# Reading a nanobody interface with homoserine dehydrogenase

Our target was a sequence from Desulfovibrio homoserine dehydrogenase: MAIVGLGRVGTFFLERLLKHANEGIRITAVVEMRDTPGKLRAQEEGIPIYTLGELSDHSENLDLIFELTGSLNVRAQLKSDLALAGNSRTIVVPETVAHVISCLLGEGCLPDVHPDKGF

Our starting binder was a nanobody of 125 residues: EVQLVESGGGLVQPGGSLTLSCAASGFTISSYVLAWYRQAPGKKRELVAGIDSEGILLYMDSVKGRFTISRDNAKNSVYLQMNSLRAEDTAVYYCATLYPGGKGSLSMMNRNLLWGQGTLVTVSS

Folding the sequences together gives this model.
Amino acid sequence: MAIVGLGRVGTFFLERLLKHANEGIRITAVVEMRDTPGKLRAQEEGIPIYTLGELSDHSENLDLIFELTGSLNVRAQLKSDLALAGNSRTIVVPETVAHVISCLLGEGCLPDVHPDKGF
Amino acid sequence: EVQLVESGGGLVQPGGSLTLSCAASGFTISSYVLAWYRQAPGKKRELVAGIDSEGILLYMDSVKGRFTISRDNAKNSVYLQMNSLRAEDTAVYYCATLYPGGKGSLSMMNRNLLWGQGTLVTVSS
Repeated sequence: MAIVGLGRVGTFFLERLLKHANEGIRITAVVEMRDTPGKLRAQEEGIPIYTLGELSDHSENLDLIFELTGSLNVRAQLKSDLALAGNSRTIVVPETVAHVISCLLGEGCLPDVHPDKGF
Repeated sequence: EVQLVESGGGLVQPGGSLTLSCAASGFTISSYVLAWYRQAPGKKRELVAGIDSEGILLYMDSVKGRFTISRDNAKNSVYLQMNSLRAEDTAVYYCATLYPGGKGSLSMMNRNLLWGQGTLVTVSS
């Protein structure tokens, strides 16, 4: 799977998934343009850090892309890039699903960056 | 030379406090992400706290409310204030950043991890 956006939410999600890496979860790519704590962690783990365009070049081997930037433009660009590549297999997963997964992993929910929402 | 040097570790009783310091040399921290990691004996290294150049913070759940990361760009340093220390906080604490690798490039592909040597924190009765 890949994670797009390693801000507050994406960094927390990455850390949580890495605790479960021995359970068949494989993070094979991340996208983050800023130097964030999550980007530092991805570099430490040897996870490739791509631009959004570079991620699309490696999308044929991805089952899931977690889009965690909160940007409608990024989400639209990912879906457009997959469609242009003829890729109907890779699923772009919204932030809401990442929140649910994080809660189920039992160490607390992801940080709420939208104070007027429950997720 | 470019380096990060941690200090402030030591032996402290449960419920006590320590302040860790990380001094950077050879570069100015103002535009960099800085983070504290820790590694207890026999355990994986884990992210404790992070702060980026825009002041966006991250804390692991177990230290939230007890630890505070801060940066002082004028002193070229980052700090970890640790309060209400517990036995499970015993670890070697590392300061870390991403530093540009290669000449003239700031691309993500050319960044290298930069680690300090670590400072030991022991919380024991």

Let us look first at the site. On the target, a loop carrying Arg34, Asp35 and Thr36 led into a helix bearing Pro37, Lys39, Leu40 and Gln43, while another helix presented Thr11 and Arg16. The binder laid nonpolar side chains over Pro37 and Leu40, and formed salt bridges with Arg34, Asp35 and Arg16.

Every structure here, and every judgment about binding, was computed rather than measured. Residues are numbered sequentially along each chain, not by an antibody scheme. Each mutant was made by swapping residues in the best binder so far, the running best.

## Gly50Met and Leu98Gln

Binder Gly50, in CDR2, grazed target Pro37, while Leu98, in CDR3, rested against target Asp35, Lys39 and Leu40. Compared with the starting design, Gly50Met with Leu98Gln was predicted to reduce affinity.

The mutant could not be placed reliably on the target. Crowding at position 50 or lost nonpolar contact at 98 might have been responsible.

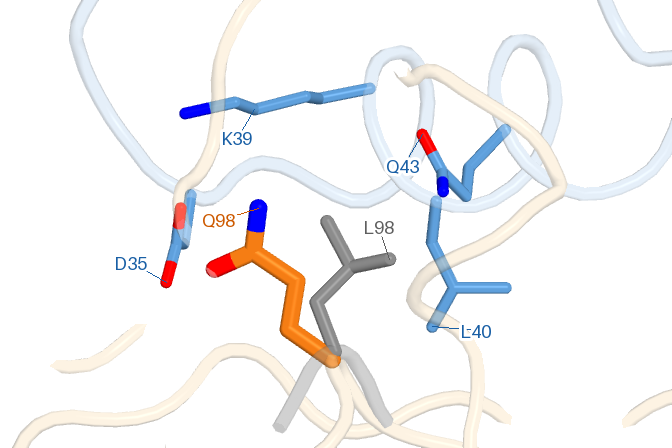
Leu98Gln is overlaid on the earlier pose near target Asp35, Lys39 and Leu40, with the old side chain gray, the new one orange and target residues blue. Here and below, any dashes link polar atoms that lie close in one sampled model; the text goes by what most predictions agree on, which may be fewer bonds.

## Asp52Arg and Met108Glu

Binder Asp52 formed a salt bridge with target Arg34, and Met108 lay against target Lys39 and Ile49. Once Asp52Arg and Met108Glu were made, the binder was expected to grip more loosely than the running best.

No dependable pose emerged. Repulsion between two arginines was a plausible cause, but the new glutamate could also have contributed.

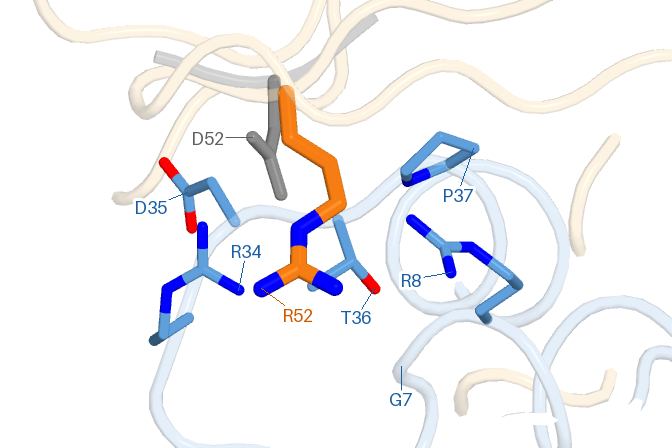
Asp52Arg is overlaid on the earlier pose beside target Arg34, Asp35 and Pro37.

## Val33His and Glu54Tyr

In CDR1, Val33 nestled against target Asp35, Thr36, Pro37 and Leu40, while binder Glu54 paired with target Arg34. Predicted binding after Val33His and Glu54Tyr was reduced.

The mutant's placement was uncertain. It had given up both a compact nonpolar side chain and a complementary charge, and either loss could have mattered.

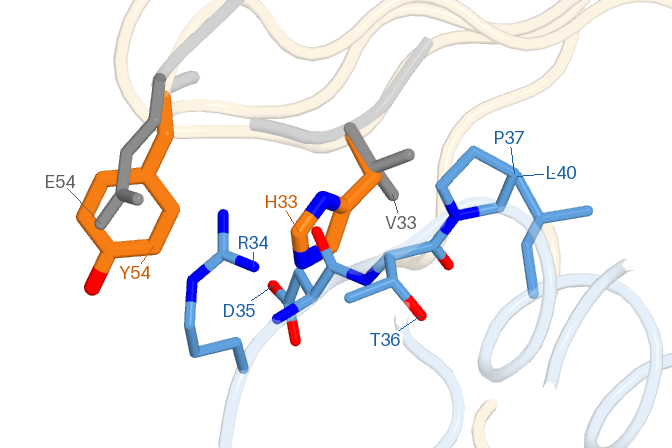
Val33His and Glu54Tyr are overlaid on the earlier pose near target Arg34, Pro37 and Leu40.

## Ser107Gly

Ser107, in CDR3, had no lasting contact with the target. For the Ser107Gly mutant, the computed verdict was an improved binder, and it became the running best.

The pose shifted, and the glycine just brushed target Glu54. So faint a contact explained little, though shedding a polar side chain may have let the loop settle differently.

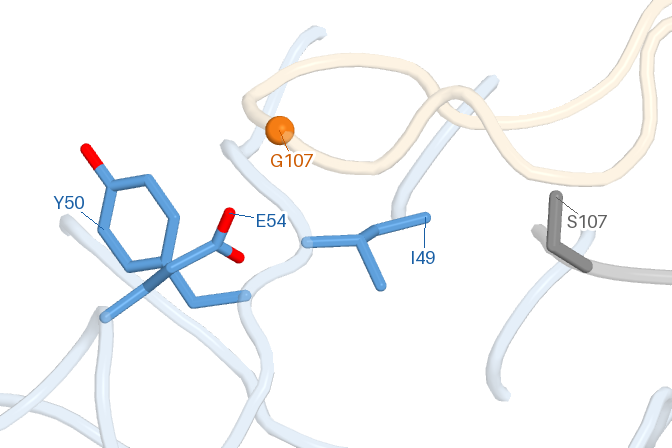
Ser107Gly is shown near target Ile49, Tyr50 and Glu54, with the old binder overlaid on the new pose.

## Ile56Leu and Leu58Phe

In CDR2, Ile56 touched target Gly7, Arg8 and Pro37, and Leu58 touched target Thr11, Glu15 and Pro37. For Ile56Leu with Leu58Phe, the prediction was improved binding relative to the running best, so both were carried forward.

Leu56 kept the same partners, while Phe58 also reached target Phe12. The pose shifted again: binder Tyr37 met target Leu40 and Glu44 as binder Leu47 left them, and binder Asp61 regained its salt bridge to target Arg16. The broad ring may have covered the helix better, although the two swaps were not separated.

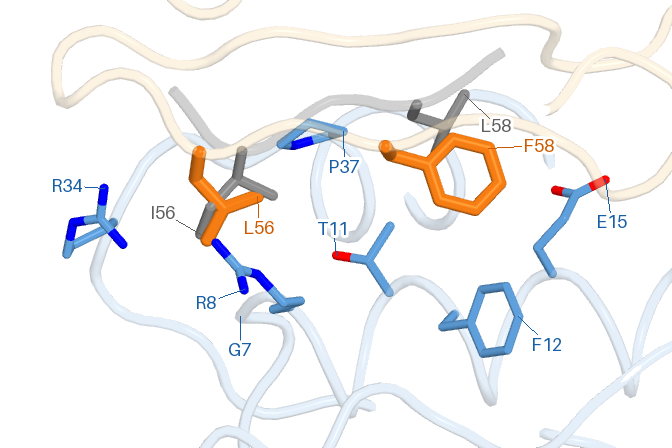
Ile56Leu and Leu58Phe are shown with target Gly7, Arg8, Thr11, Phe12, Glu15 and Pro37.

## Gly107Asp and Arg111Lys

Binder Gly107 now had no steady partner, whereas Arg111 formed a salt bridge with target Asp35 and a backbone hydrogen bond to target Gln43. Gly107Asp with Arg111Lys made the modelled binder bind far worse.

Lysine kept both interactions and aspartate found no lasting contact, so the contacts did not explain the drop. An acid near target Glu54 might have been unfavorable, or lysine a poor substitute for arginine's broad charged group.

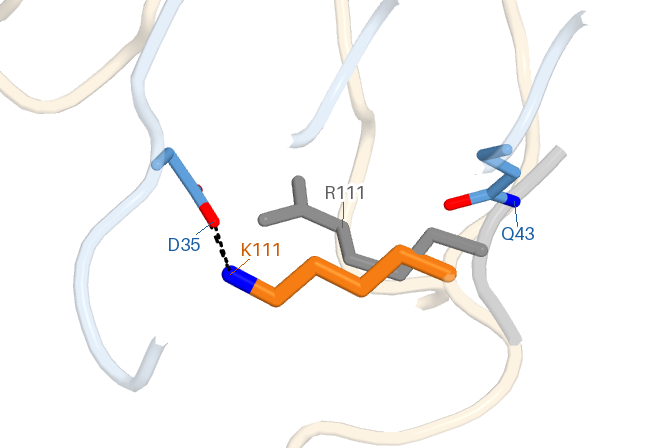
Arg111Lys is shown with target Asp35 and Gln43.

## Asp52Tyr and Ser105Lys

Binder Asp52 still paired with target Arg34, and Ser105, in CDR3, had no regular partner. Compared with the running best, Asp52Tyr with Ser105Lys was predicted to reduce affinity sharply.

Tyrosine lay against target Thr36 and Pro37, and lysine remained unengaged. Binder Val33 also lost target Leu40, and framework contacts rearranged around target Arg41. The new packing probably could not repay the lost salt bridge.

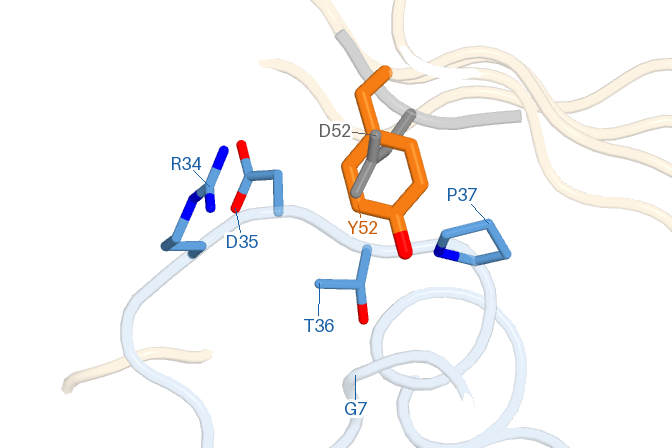
Asp52Tyr is shown with target Arg34, Thr36 and Pro37.

## Thr28Ser and Gly107Thr

Neither Thr28 in CDR1 nor Gly107 in CDR3 touched the target consistently. With Thr28Ser and Gly107Thr in place, the binder was expected to hold the target more loosely than the running best.

Thr107 skimmed target Ile49, and binder Tyr37 gained target Arg41. Neither contact accounted for the decline, though position 107 may have been poorly suited to a polar side chain.

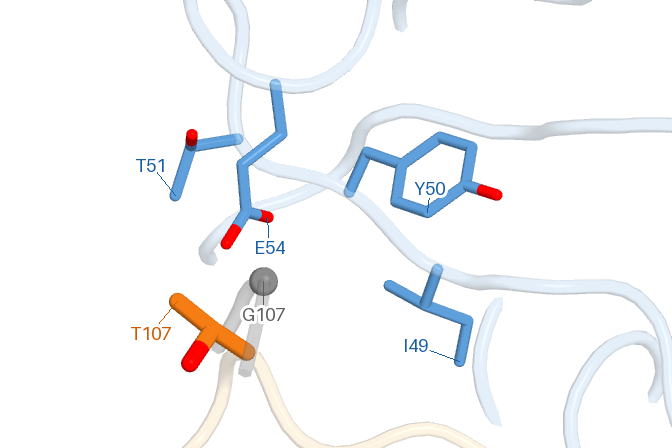
Gly107Thr is shown near target Ile49, Tyr50, Thr51 and Glu54.

## Ala96Val and Gly107Leu

Ala96, at the base of CDR3, only just reached target Leu40, and binder Gly107 remained free. After Ala96Val and Gly107Leu, predicted binding improved, and this mutant became the running best.

Binder Val96 now pressed against target Leu40, as did binder Ala35, while Leu107 rested on target Glu54. Binder Lys64 lost target Phe12. Both larger nonpolar side chains plausibly filled unused space, but we could not divide the credit.

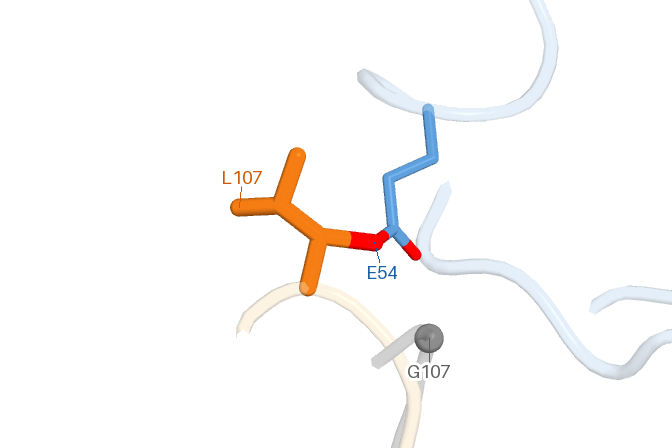
Gly107Leu is shown beside target Glu54, with the old binder overlaid on the new pose.

## Val33Ile

Binder Val33 sat against target Asp35, Thr36, Pro37 and Leu40, and Val33Ile added a single methylene group. The computed verdict on this mutant was a severely impaired binder.

Isoleucine touched the same residues, while binder Lys44 came close to the like-charged target Arg41. The site may have been too snug for anything larger than valine. Notice that keeping the same neighbors did not guarantee the same outcome.

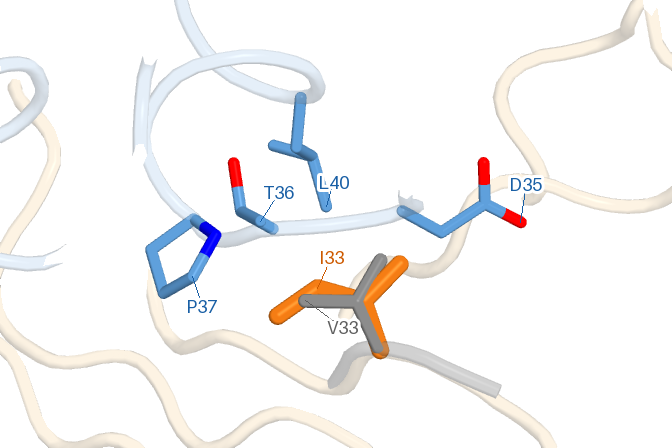
Val33Ile is shown with target Asp35, Thr36, Pro37 and Leu40.

## Leu56His and Leu113Ile

Binder Leu56 covered target Gly7, Arg8 and Pro37, while Leu113, in CDR3, covered target Leu40, Gln43 and Glu44. For Leu56His with Leu113Ile, the prediction was greatly weakened binding relative to the running best.

Histidine merely grazed target Arg8 and Arg34. Ile113 lost target Leu40, as did binder Val33 and Ala35. Poorer coverage of the target's nonpolar patch was the likely cost.

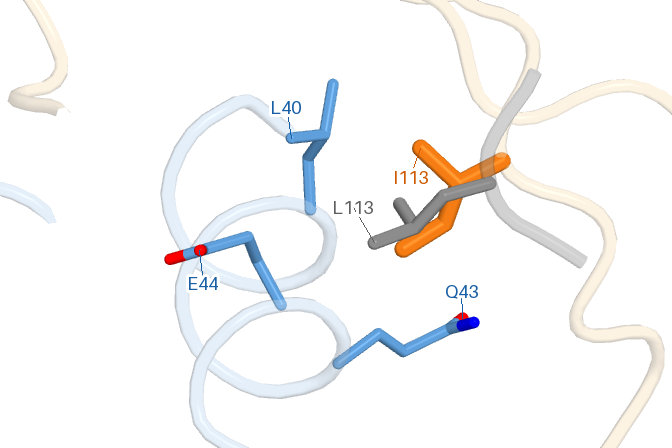
Leu113Ile is shown with target Leu40, Gln43 and Glu44.

## Gly50Ser

Binder Gly50 made only glancing contact with target Pro37. On its own, Gly50Ser made the modelled binder bind much worse.

Serine touched the proline just as lightly, but the pose shifted. Binder Phe58 left target Pro37, and binder Asp61 lost its salt bridge to target Arg16. Apparently there was little room here for even a small side chain.

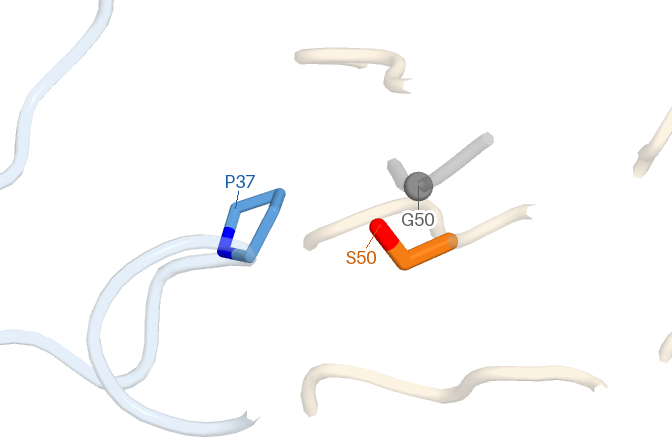
Gly50Ser is shown beside target Pro37.

## Gly50Phe and Val96Ile

Binder Gly50 bordered target Pro37, and Val96 leaned on target Leu40. Compared with the running best, Gly50Phe with Val96Ile was predicted to reduce affinity greatly.

There was no trustworthy pose to inspect. Crowding by the ring would fit the serine and methionine results at position 50, although Ile96 could have added to it.

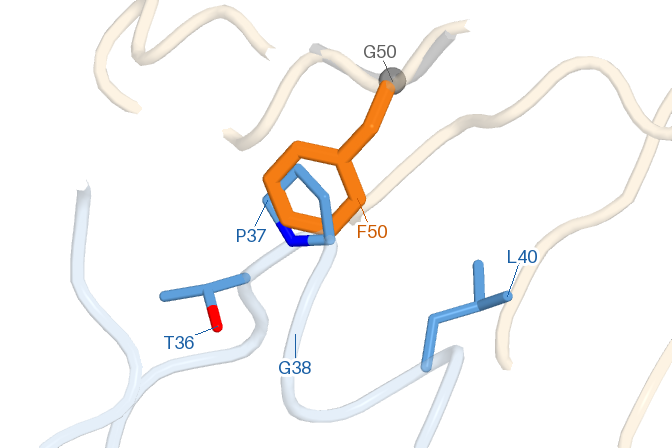
Gly50Phe is overlaid on the earlier pose near target Thr36, Pro37, Gly38 and Leu40.

## Leu98Asn and Arg111Trp

Binder Leu98 contacted target Asp35, Lys39, Leu40 and Gln43, and Arg111 also engaged target Asp35 and Gln43. Once Leu98Asn and Arg111Trp were made, the expected grip was far looser than that of the running best.

The complex could not be modelled with confidence. Removing nonpolar packing and a salt bridge together probably undermined this part of CDR3.

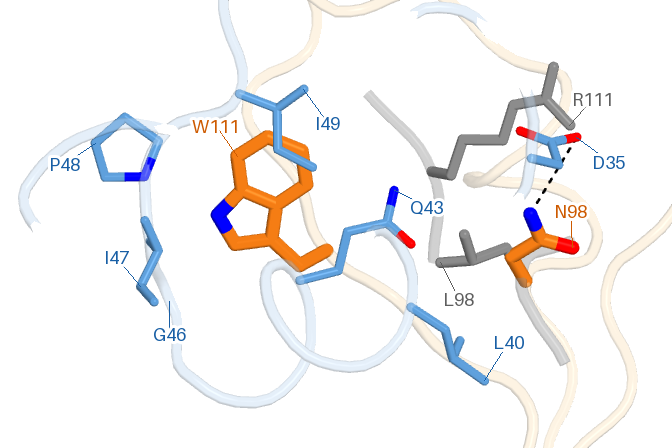
Leu98Asn and Arg111Trp are shown with target Asp35, Leu40, Gln43 and Ile49.

## Phe58Leu and Leu107Thr

Binder Phe58 now lay against target Thr11, Glu15 and Pro37, and Leu107 against target Glu54. Predicted binding after Phe58Leu and Leu107Thr was reduced.

Leu58 kept those partners, but Thr107 had no stable contact. Gains elsewhere, including a salt bridge from binder Asp61 to target Lys19, did not compensate. One or both positions seemed to benefit from more nonpolar surface.

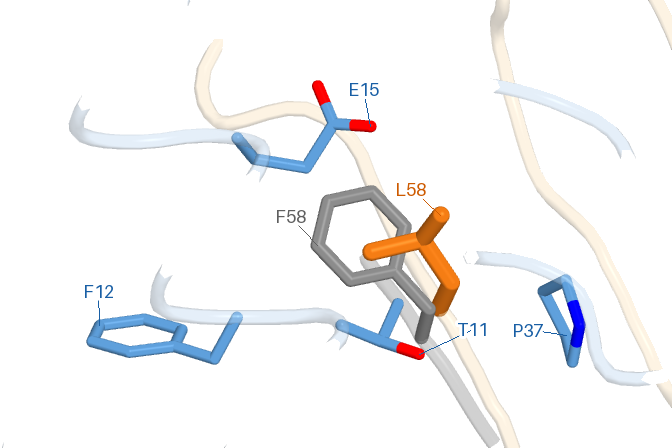
Phe58Leu is shown with target Thr11, Phe12, Glu15 and Pro37.

## Asp52His

Asp52His changed only the binder aspartate that paired with target Arg34. Here the computed verdict was a greatly impaired binder.

No reliable pose was found, but this swap isolated the position. Arginine, tyrosine and histidine all lacked the negative charge and all added bulk, suggesting that a small acid suited this spot.

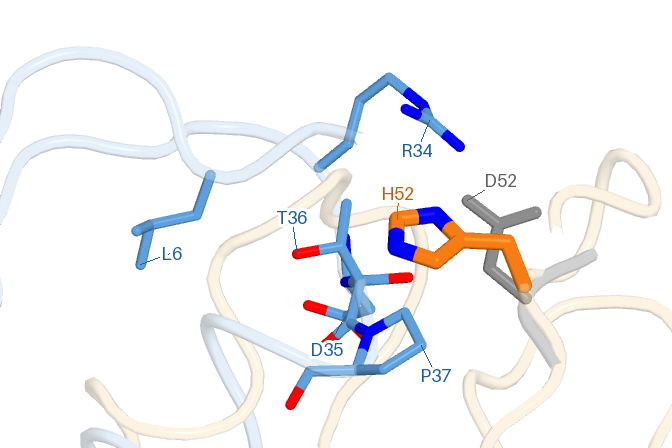
Asp52His is overlaid on the earlier pose near target Arg34, Asp35, Thr36 and Pro37.

## Phe58Gly

The ring of binder Phe58 spanned target Thr11, Glu15 and Pro37. For Phe58Gly, the prediction was much weaker binding than the running best.

Glycine made only faint contact with target Gly118 and Phe119. Binder Leu56 lost target Pro37, and binder Arg111 lost its salt bridge to target Asp35. A substantial side chain at 58 may therefore have steadied the wider interface.

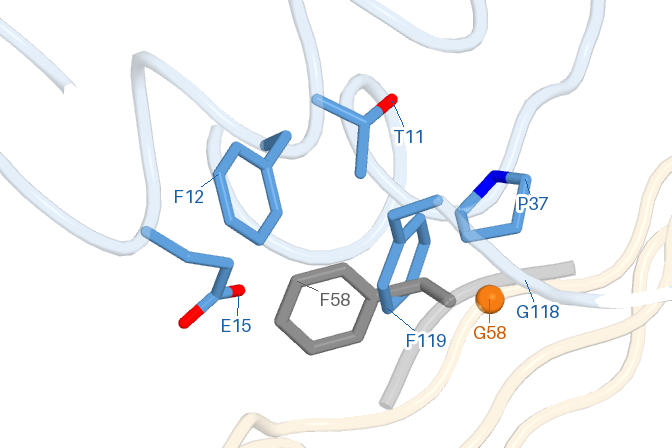
Phe58Gly is shown with target Thr11, Glu15, Pro37, Gly118 and Phe119.

## Val33Ile and Ser105Arg

Binder Val33 fitted against target Asp35, Thr36, Pro37 and Leu40, while binder Ser105 had no persistent contact. Val33Ile with Ser105Arg made the modelled binder bind far worse.

The pose was unresolved. Val33Ile alone had already been very costly in the predictions, so it may have sufficed, and arginine offered no evident rescue.

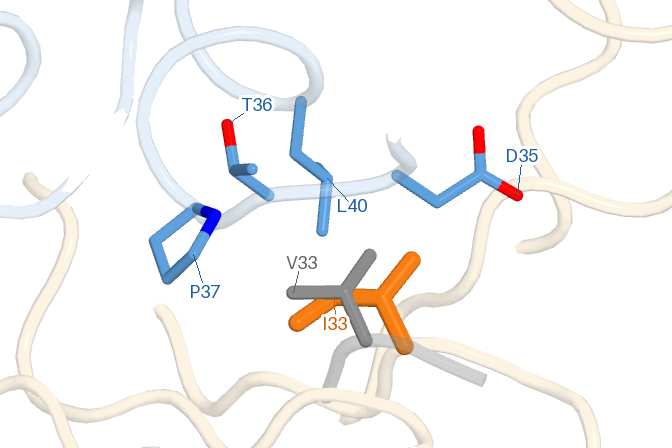
Val33Ile is shown beside target Asp35, Thr36, Pro37 and Leu40.

## What this target wanted from a binder

The best design overall was this one: EVQLVESGGGLVQPGGSLTLSCAASGFTISSYVLAWYRQAPGKKRELVAGIDSEGLLFYMDSVKGRFTISRDNAKNSVYLQMNSLRAEDTAVYYCVTLYPGGKGSLLMMNRNLLWGQGTLVTVSS

It carried Ile56Leu, Leu58Phe, Ala96Val and Ser107Leu, the last by way of glycine. It was predicted to bind far better than the start, and its interface was modelled with confidence.

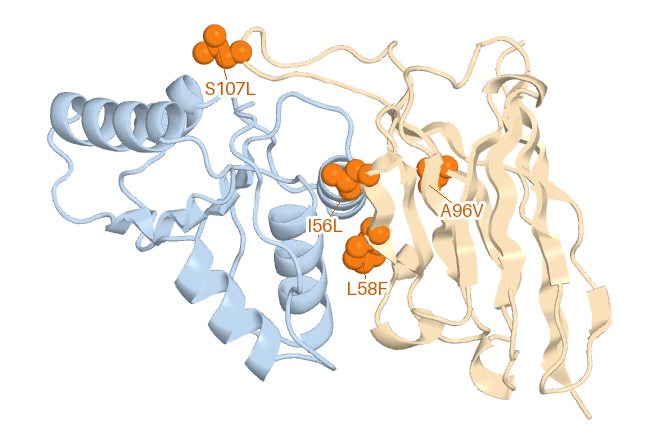
The final complex is shown with the target pale blue, the binder pale orange and the side chains that differ from the start as orange spheres.

So what did the predictions favor? At the center, they favored close nonpolar coverage of target Pro37 and Leu40. Binder Val33 touched both, Leu56 and Phe58 flanked the proline, and Ala35, Tyr37, Val96, Leu98 and Leu113 surrounded the leucine. Farther out, binder Leu107 and Met108 engaged target Glu54.

Around that center, they favored complementary charges: binder Asp52 and Glu54 for target Arg34, binder Arg111 for target Asp35, and binder Asp61 for target Arg16. Framework Arg45 and Glu46 also paired with target Glu44 and Lys19, although no swap tested the framework's salt bridges.

The single swaps gave the clearest warnings, against adding a side chain at binder position 50, enlarging Val33, replacing the small acid at 52 or stripping the side chain from 58. With less certainty, the paired swaps argued against polar residues at 56, 98 and 107. The predictions favored added nonpolar bulk only where there seemed to be room, with the surrounding salt bridges kept intact.